A nanobody against the Tol-pal system protein YbgF

The surface of YbgF that this nanobody covered was a mostly helical patch near the N-terminus of the target chain, where aromatic and aliphatic side chains lay among several acidic ones. The target came from a Gammaproteobacteria bacterium, and the sequence used may represent one domain of the protein. All structures and binding effects described here were computed, and none was measured.

Target sequence: MELFEASRYAEALESFRELIISYPEGAYSADAYFWSGELYLVQQLFEDAREHYLVVVEKFIDHPRVADSLFKLGVLERALMNDQIANSYFSRVISEYPDTGAAELAKKSIEASNQKPN

Starting nanobody: QVQLVESGGGLVQAGGSLRLSCAASGLTVSDYALGWFRQAPGKEREFVAAIIFGDFTFYADSVKGRFTISRDNSKNTQYLQMNSLKPEDTAVYYCAATRDFIRSLRGEYDYWGQGTQVTVSS

Co-folded model of the target and the binder:
């Protein structure tokens, strides 16, 4: 896989921006925001990632991506060493979206943060 | 159990066209990032095309303008339309699927078909 990743990240972000501009409340806009957040997060562009996940949580309240976005906000805050904030997001996923894959991952993330070296 | 089954390969003259199909069972194609890859003898497998949510598509430079990936959610099937075929397109073609869109952009897929041979004669 040569330069596949770099060119595909940029192409995907541009495509998502175009969809959001053209259809800001369209059927795929929450997914576009979520996956833009993922692309920023994997590149460690934390402020951009947070911004995009928060749009899902705040503007797409009933969308299935809300649970995923809350979990990723927790992951993001954990990467910034903000463990209390991260666990707050994880707890929110567990309490508000208990029957989701995001909730299961959030439980594991809280359990992992409770492990201490001997 | 997830299965992906390719069909539509064969022998075709240069300049011709083929349409590959990939029927899925055990997953719903609308929930997945879908892709096509190919492997020529003695070469590593390479990315050809991908389609994700919202029908956004991505292509390798070598096939842009000639190949089109698509899907039909009602048939749980993805397709690769290959036009203006060249001898360089000769390979075994594999379809693939993953839920993780980021991994799909890296060429990392969870489920793979067994492949269909495409041979383009000059």
């Amino acid at each position: 896989m040569e330069l596949f990743e770099a060119s595909r990240y940029a192409e995907a972000l541009e495509s998502f921006r175009e969809l959001i501009i053209s259809y800001p409340e369209g059927a795929y806009s929450a997914d576009a925001y979520f996956w833009s957040g993922e692309l920023y997060l994997v590149q460690q562009l934390f402020e951009d990632a947070r911004e995009h996940y928060l749009v899902v949580v705040e503007k797409f309240i009933d969308h299935p991506r809300v649970a995923d976005s809350l979990f990723k906000l927790g992951v993001l805050e954990r990467a910034l060493m903000n463990d209390q904030i991260a666990n707050s997001y994880f707890s929110r996923v567990i309490s508000e979206y208990p029957d989701t894959g995001a909730a299961e991952l959030a439980k594991k993330s809280i359990e992992a943060s409770n492990q201490k070296p001997n | 159990q997830v299965q992906l089954v390719e069909s539509g390969g064969g022998l075709v003259q240069a300049g011709g066209s083929l349409r590959l199909s990939c029927a899925a069972s055990g997953l719903t194609v609308s929930d997945y990032a879908l892709g096509w890859f190919r492997q020529a003898p003695g070469k590593e497998r390479e990315f050809v095309a991908a389609i994700i949510f919202g029908d956004f598509t991505f292509y390798a430079d070598s096939v842009k303008g000639r190949f089109t990936i698509s899907r039909d959610n009602s048939k749980n099937t993805q397709y690769l339309q290959m036009n203006s075929l060249k001898p360089e397109d000769t390979a075994v073609y594999y379809c693939a699927a993953t839920r993780d869109f980021i991994r799909s952009l890296r060429g990392e897929y969870d489920y793979w078909g067994q492949g269909t041979q495409v041979t383009v004669s000059s």

Residues were numbered sequentially along each chain, without an antibody numbering scheme. In the starting model, the binder's CDR2 lay across target Glu11, Ala12, Ser15, Phe16, Leu19, Tyr28, Asp31, Ala32 and Trp35. CDR3 shared part of that patch and extended to target Glu5, Arg8, Tyr9, Glu38 and Leu39. All mutations were in the binder, and each design was built on and compared with the running best, initially the starting nanobody.

Design 1 carried p.Ile102Phe, at a CDR3 position where isoleucine packed against target Trp35, Glu38 and Leu39. It scored far below the running best, and no reliable binding pose emerged. Both side chains are hydrophobic, so the difficulty may have been fitting a larger, rigid ring against the target helix.

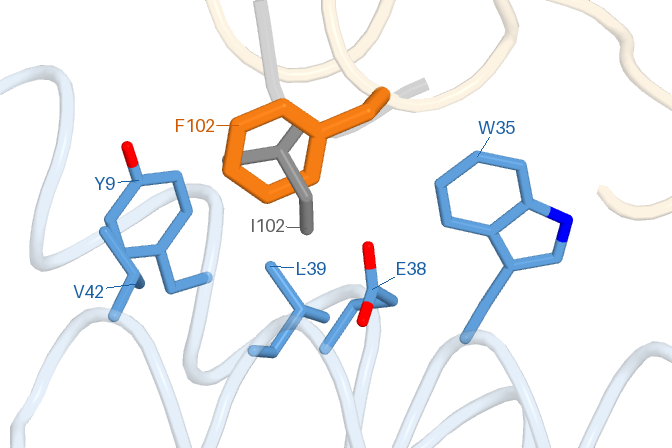
Close-up of p.Ile102Phe near target Trp35, Glu38 and Leu39, with the old side chain in gray, the new one in orange and target residues in blue. Here and below, any dashes link polar atoms that lie close in one sampled model; only those that persist from model to model count as bonds in the text.

In design 2, p.Phe101Arg replaced the neighboring CDR3 residue, whose ring rested on target Ala12, Phe16, Trp35 and Leu39. The mutation was predicted to be strongly deleterious, and the complex could not be modelled with confidence. Those four partners are nonpolar and probably offered nothing to compensate for burying a charge.

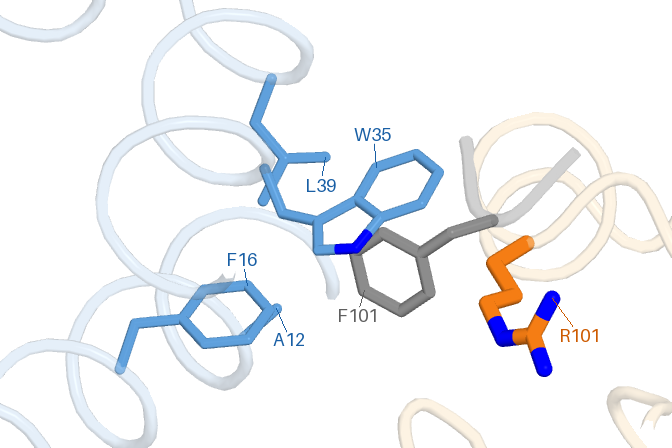
The p.Phe101Arg mutation beside target Ala12, Phe16, Trp35 and Leu39.

Design 3 exchanged the same ring, with the same four partners, through p.Phe101Met. It underperformed in silico, though less severely than the arginine variant, and its placement was again uncertain. Methionine preserved the nonpolar character, but its flexible, unbranched chain may have filled the site less well.

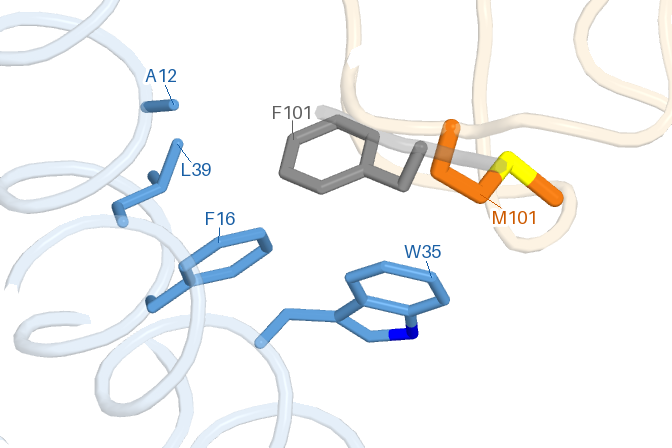
The p.Phe101Met mutation with target Ala12, Phe16, Trp35 and Leu39.

Design 4 combined p.Ile52Met + p.Thr57His + p.Tyr59Asp + p.Leu105Trp. In CDR2, Ile52 had packed on target Phe16, Thr57 had grazed target Glu11, and Tyr59 had made no lasting contact; in CDR3, Leu105 had lain against target Arg8 and Tyr9. The set was predicted to destabilize the complex greatly and gave no dependable pose. Crowding by tryptophan was one possible cause, but the four effects could not be separated.

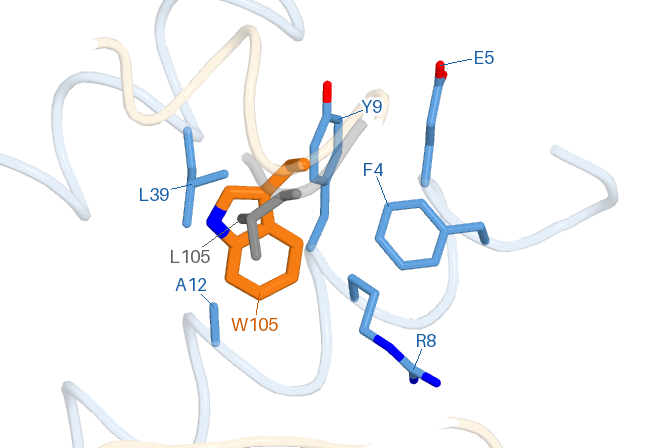
The p.Leu105Trp mutation near target Arg8 and Tyr9, with the variant overlaid on the earlier design's pose.

With p.Ile102Trp, design 5 put the largest aromatic side chain where isoleucine met target Trp35, Glu38 and Leu39. It underperformed by a wide margin in silico, leaving the binding mode unresolved. Together with the phenylalanine result, this suggested that position 102 had little room for a ring.

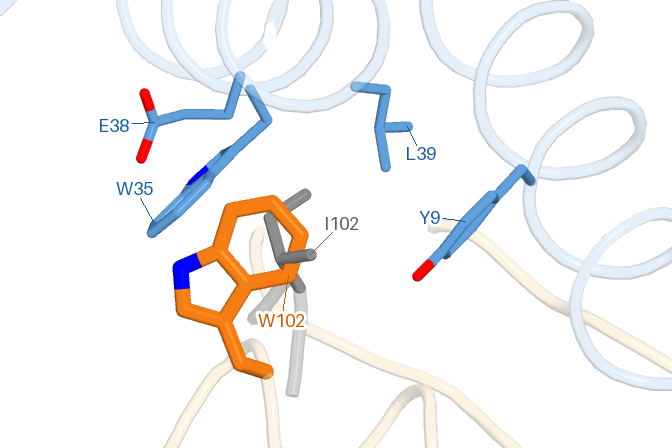
The p.Ile102Trp mutation alongside target Tyr9, Trp35, Glu38 and Leu39.

Design 6 was p.Phe53Ile + p.Phe101Gly. Phe53 in CDR2 had spanned target Phe16, Tyr28, Asp31, Ala32 and Trp35, and Phe101 had also touched the target's Phe16 and Trp35. The pair scored far below the running best, with no trustworthy model of the complex. Shrinking one side chain and removing the other probably stripped too much nonpolar surface from the same patch.

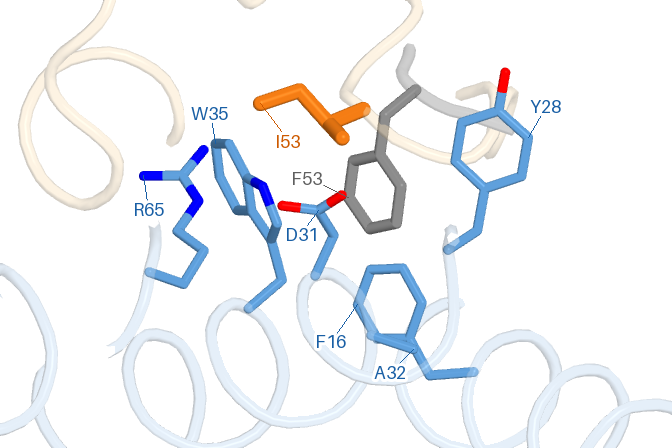
The p.Phe53Ile mutation facing target Phe16, Tyr28, Asp31, Ala32 and Trp35.

Design 7 introduced p.Ser104Asp at a CDR3 serine with no consistent target contact. The predicted effect was strongly deleterious, and the nanobody lacked a well-defined position. Direct contacts did not explain this. The added negative charge may have been unfavorable near an acidic target, or may have altered the loop's shape.

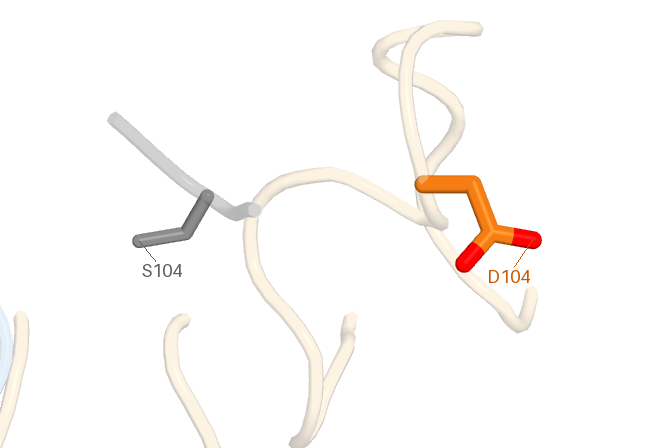
The p.Ser104Asp mutation, overlaid on the earlier design's pose, with no target residue close enough to draw.

Design 8 paired two CDR3 mutations, p.Thr98Val + p.Phe101Leu. Thr98 had no regular partner on the target, whereas Phe101 sat among target Ala12, Phe16, Trp35 and Leu39. This design outperformed the starting nanobody in silico and became the running best, so both mutations were carried forward. Val98 stayed clear of the target, and Leu101 packed on target Phe16 and Trp35. A compact leucine may have seated the loop better, or valine may have supported it from within; neither was tested alone.

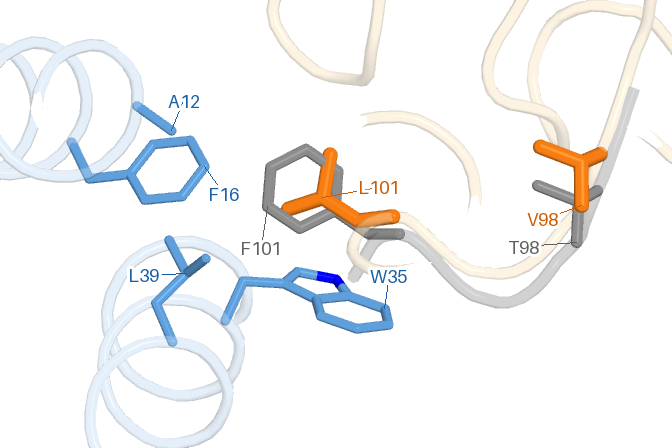
The p.Thr98Val + p.Phe101Leu mutations, with target Ala12, Phe16, Trp35 and Leu39.

In design 9, p.Leu105Ile altered a residue that now packed on target Tyr9 and made a backbone hydrogen bond to target Arg8. A large destabilization of the complex was predicted, and no convincing pose was found. Isoleucine branches closer to the backbone than leucine, which may have been awkward for the loop in this particular sequence.

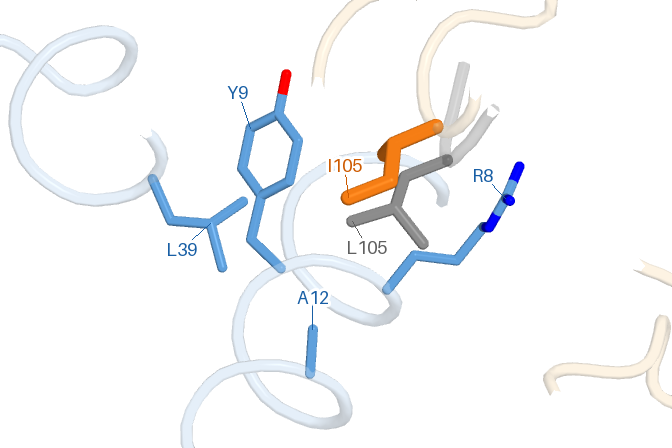
The p.Leu105Ile mutation next to target Arg8, Tyr9, Ala12 and Leu39.

Design 10 tested p.Ile102Arg, with the isoleucine still lying against target Trp35, Glu38 and Leu39. It scored far below the running best and could not be placed reliably. Although target Glu38 offered an opposite charge, compact nonpolar packing apparently mattered more here than a possible salt bridge.

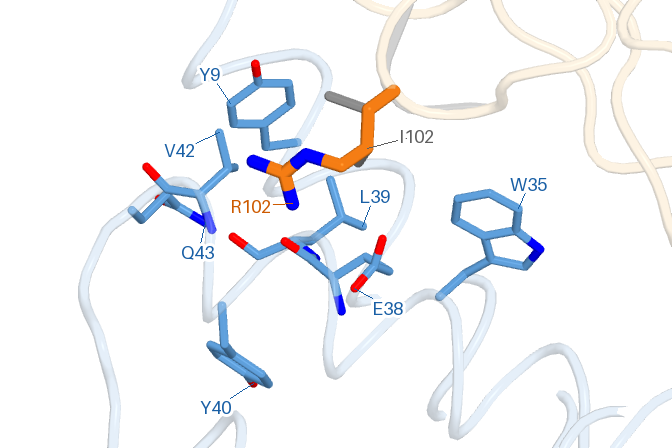
The p.Ile102Arg mutation near target Trp35, Glu38, Leu39 and Val42, overlaid on the earlier design's pose.

Design 11 joined p.Ile102His + p.Leu105Met, changing both the contact with target Trp35, Glu38 and Leu39 and the one with target Arg8 and Tyr9. The combination was predicted to be highly deleterious, and its binding geometry remained uncertain. Another ring at position 102 fitted the earlier pattern, although the methionine could also have contributed.

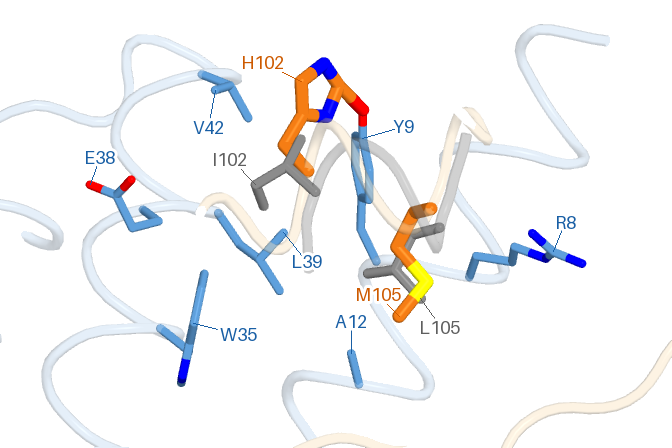
The p.Ile102His + p.Leu105Met mutations among target Arg8, Tyr9, Trp35, Glu38 and Leu39.

Design 12 swapped two adjacent isomers through p.Leu101Ile + p.Ile102Leu. Leu101 had touched target Phe16 and Trp35, and Ile102 had touched target Trp35, Glu38 and Leu39. The swap underperformed in silico. The pose shifted: Ile101 kept only Trp35, Leu102 kept only Glu38 and Leu39, and binder Phe56 also lost target Phe16. Because size and hydrophobicity were unchanged, the location of the side-chain branches was the likely cause.

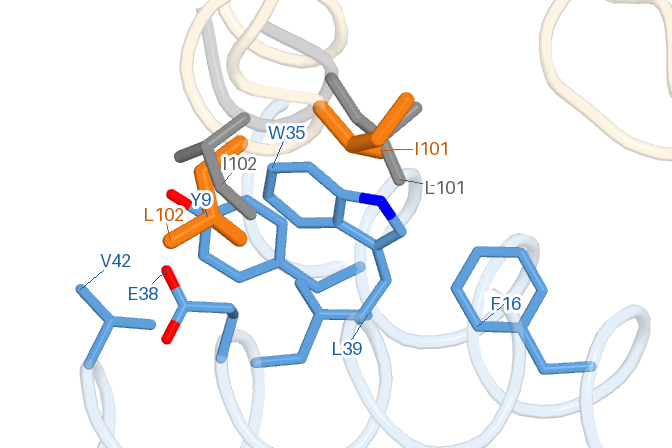
The p.Leu101Ile + p.Ile102Leu mutations against target Phe16, Trp35, Glu38 and Leu39.

Design 13 comprised p.Phe53Trp + p.Phe56Lys + p.Ser104Ala + p.Leu105Ile. Phe53 had covered target Phe16, Tyr28, Asp31, Ala32 and Trp35, and Phe56 in CDR2 had lain on target Ser15, Phe16 and Leu19. Ser104 had only brushed target Arg8, while Leu105 had packed on target Tyr9 and hydrogen-bonded through its backbone to Arg8. Together the mutations were predicted to stabilize the complex, and all four entered the running best.

Trp53 packed on target Asp31 and Trp35, Lys56 on Ser15, and Ile105 on Arg8 and Tyr9, while Ala104 had no steady partner. Elsewhere, binder Leu101 gained target Leu39, Ile102 reached target Val42, and Arg106 formed a salt bridge with target Glu5. These gains suggested that CDR3 had settled differently, though no single mutation could be credited. Since p.Leu105Ile alone had been strongly deleterious in the predictions, its effect appeared to depend on the accompanying changes.

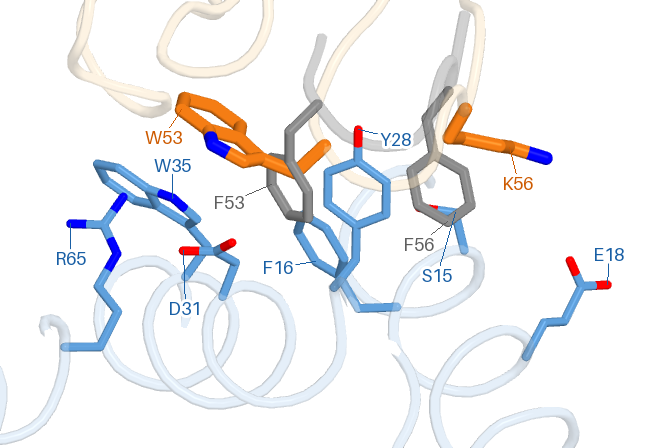
The p.Phe53Trp + p.Phe56Lys mutations beside target Ser15, Phe16, Tyr28, Asp31 and Trp35.

Design 14 brought together p.Phe58Val + p.Leu101Ile + p.Ile102Thr + p.Ile105Tyr. On the target, Phe58 of CDR2 had contacted Glu11 and Ala12; Leu101 had contacted Phe16, Trp35 and Leu39; Ile102, Leu39 and Val42; and Ile105, Arg8 and Tyr9. The design scored far below the running best and yielded no credible pose. Four packing residues changed at once, so lost nonpolar surface, altered branching and added bulk were all plausible causes.

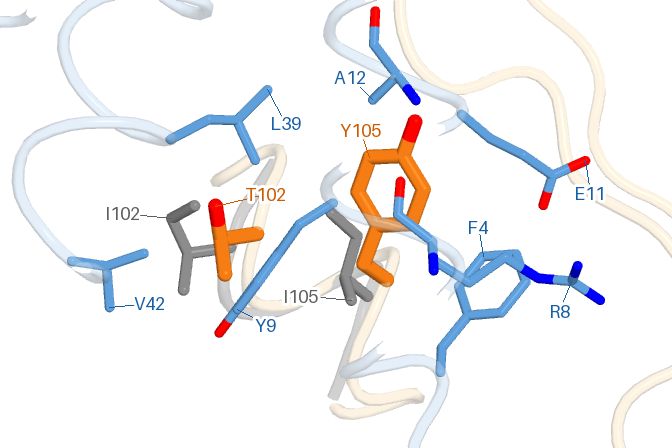
The p.Ile102Thr + p.Ile105Tyr mutations near target Arg8, Tyr9, Leu39 and Val42, overlaid on the earlier design's pose.

Design 15 reversed a CDR3 charge with p.Arg106Asp, where arginine had packed against target Glu5 and formed a salt bridge with it. The reversal was predicted to be deleterious. Asp106 remained close to Glu5, so an attraction had probably become a repulsion.

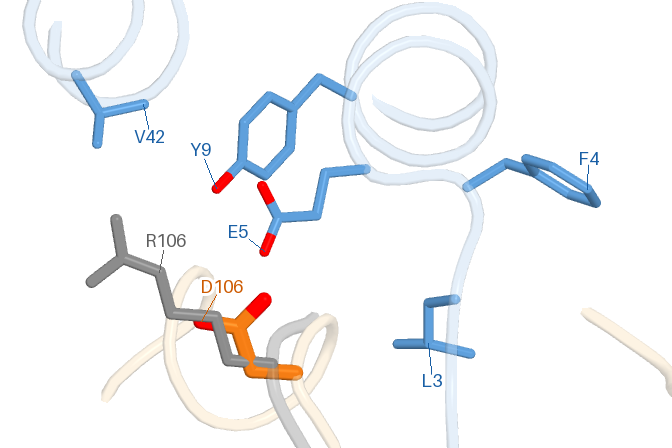
The p.Arg106Asp mutation with target Phe4, Glu5 and Tyr9.

In design 16, p.Ala104Asp + p.Arg106Asn replaced an alanine without a stable contact and the arginine paired with target Glu5. It underperformed heavily in silico, and no pose could be assigned with confidence. Asparagine could not supply the salt bridge, and aspartate at 104 had already been unfavorable alone, so both may have contributed.

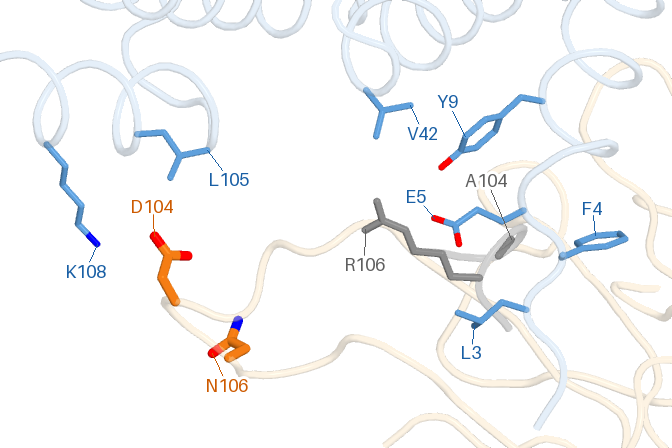
The p.Ala104Asp + p.Arg106Asn mutations near target Phe4, Glu5 and Tyr9, overlaid on the earlier design's pose.

Design 17 made one CDR2 mutation, p.Asp55Gly, at an aspartate with no consistent target contact. It was predicted to be strongly beneficial and was adopted as the running best. Gly55 had no steady contact either, but neighboring Lys56 gained packing and a salt bridge with target Glu11, and binder Phe58 reached target Arg8. Glycine may have allowed a more favorable turn in the loop, and removing the negative charge may have freed the lysine to pair with the target.

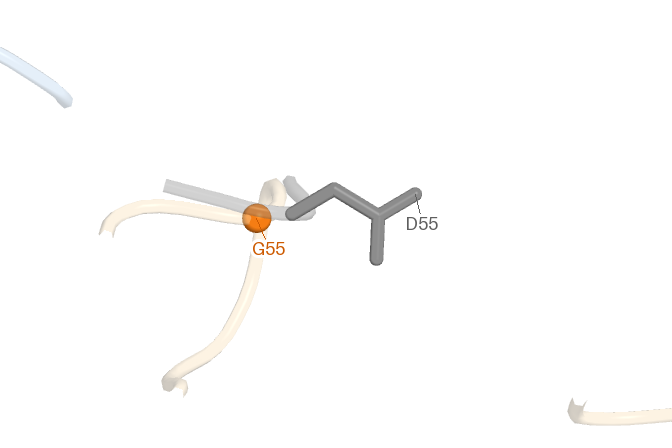
The p.Asp55Gly mutation, with no target residue near enough to be shown.

Design 18 enlarged a CDR2 ring through p.Phe58Trp, where phenylalanine lay on target Arg8, Glu11 and Ala12. It scored above the running best and took its place. Trp58 retained all three contacts and added a hydrogen bond to Glu11. Binder Ile105 also gained target Glu5, while Lys56 lost its packing on Glu11 but kept the salt bridge. Tryptophan probably suited this partly polar surface because it offers a broad face and a hydrogen-bond donor.

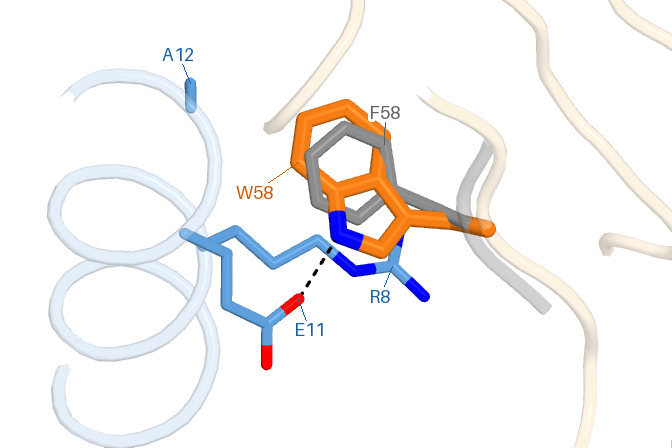
The p.Phe58Trp mutation against target Arg8, Glu11 and Ala12.

Design 19 carried p.Lys56Leu + p.Leu101Met. Lys56 had bridged to target Glu11 and packed on target Ser15, and Leu101 had touched target Phe16, Trp35 and Leu39. The pair was predicted to destabilize the complex greatly. Met101 kept the same three partners, while Leu56 packed on target Ala12 and Ser15 without the salt bridge. Target Tyr28 also lost its packing with binder Trp53 and its hydrogen bonds with framework Arg71 and Asn73. These losses were a likely cause, but could not be assigned to one mutation.

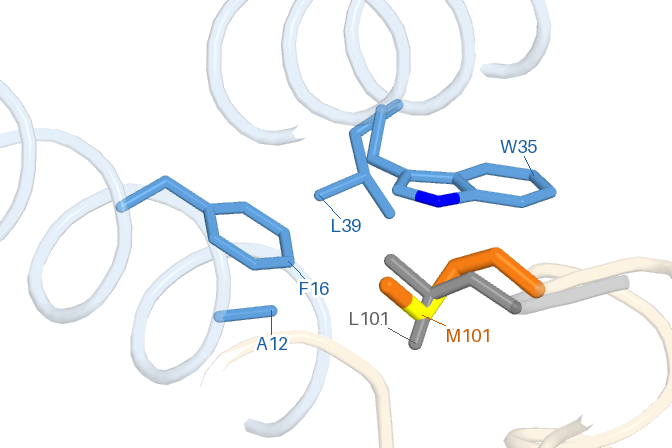
The p.Leu101Met mutation among target Ala12, Phe16, Trp35 and Leu39.

The overall best was design 18, which scored far above the starting nanobody and had a confidently predicted interface. It carried p.Phe53Trp + p.Asp55Gly + p.Phe56Lys + p.Phe58Trp + p.Thr98Val + p.Phe101Leu + p.Ser104Ala + p.Leu105Ile.

Final sequence: QVQLVESGGGLVQAGGSLRLSCAASGLTVSDYALGWFRQAPGKEREFVAAIIWGGKTWYADSVKGRFTISRDNSKNTQYLQMNSLKPEDTAVYYCAAVRDLIRAIRGEYDYWGQGTQVTVSS

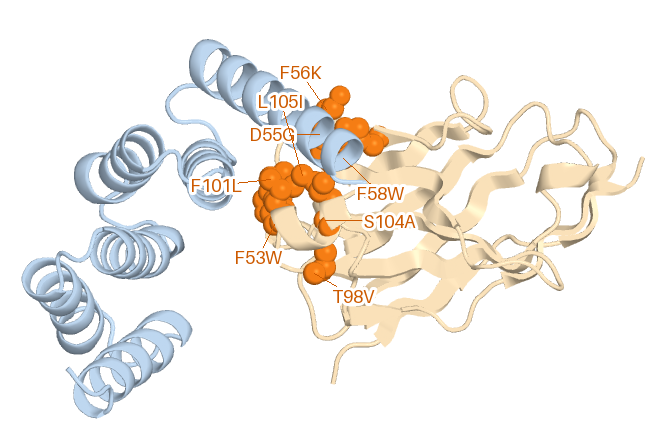
The whole final complex, with the target in pale blue, the binder in pale orange and side chains differing from the start as orange spheres.

Against this target, the predictions favored a close-fitting nonpolar center bordered by complementary charges. In CDR3, that meant Leu101 on target Phe16, Trp35 and Leu39, Ile102 on target Tyr9, Leu39 and Val42, and Ile105 on target Glu5, Arg8 and Tyr9, the last favored only alongside other mutations. In CDR2, Ile52 covered target Phe16, Trp53 covered target Tyr28, Asp31 and Trp35, and Trp58 combined packing with a hydrogen bond to target Glu11. At the edges, the models favored positive side chains at binder positions 56 and 106, opposite target Glu11 and Glu5, and glycine at 55. Framework Arg71 and Asn73 added hydrogen bonds to target Tyr28.

The predictions argued against rings at binder position 102, arginine at 101 or 102, methionine at 101, exchanging the isomers at those two positions, and aspartate at 55, 104 or 106, even where it made no direct contact with the target.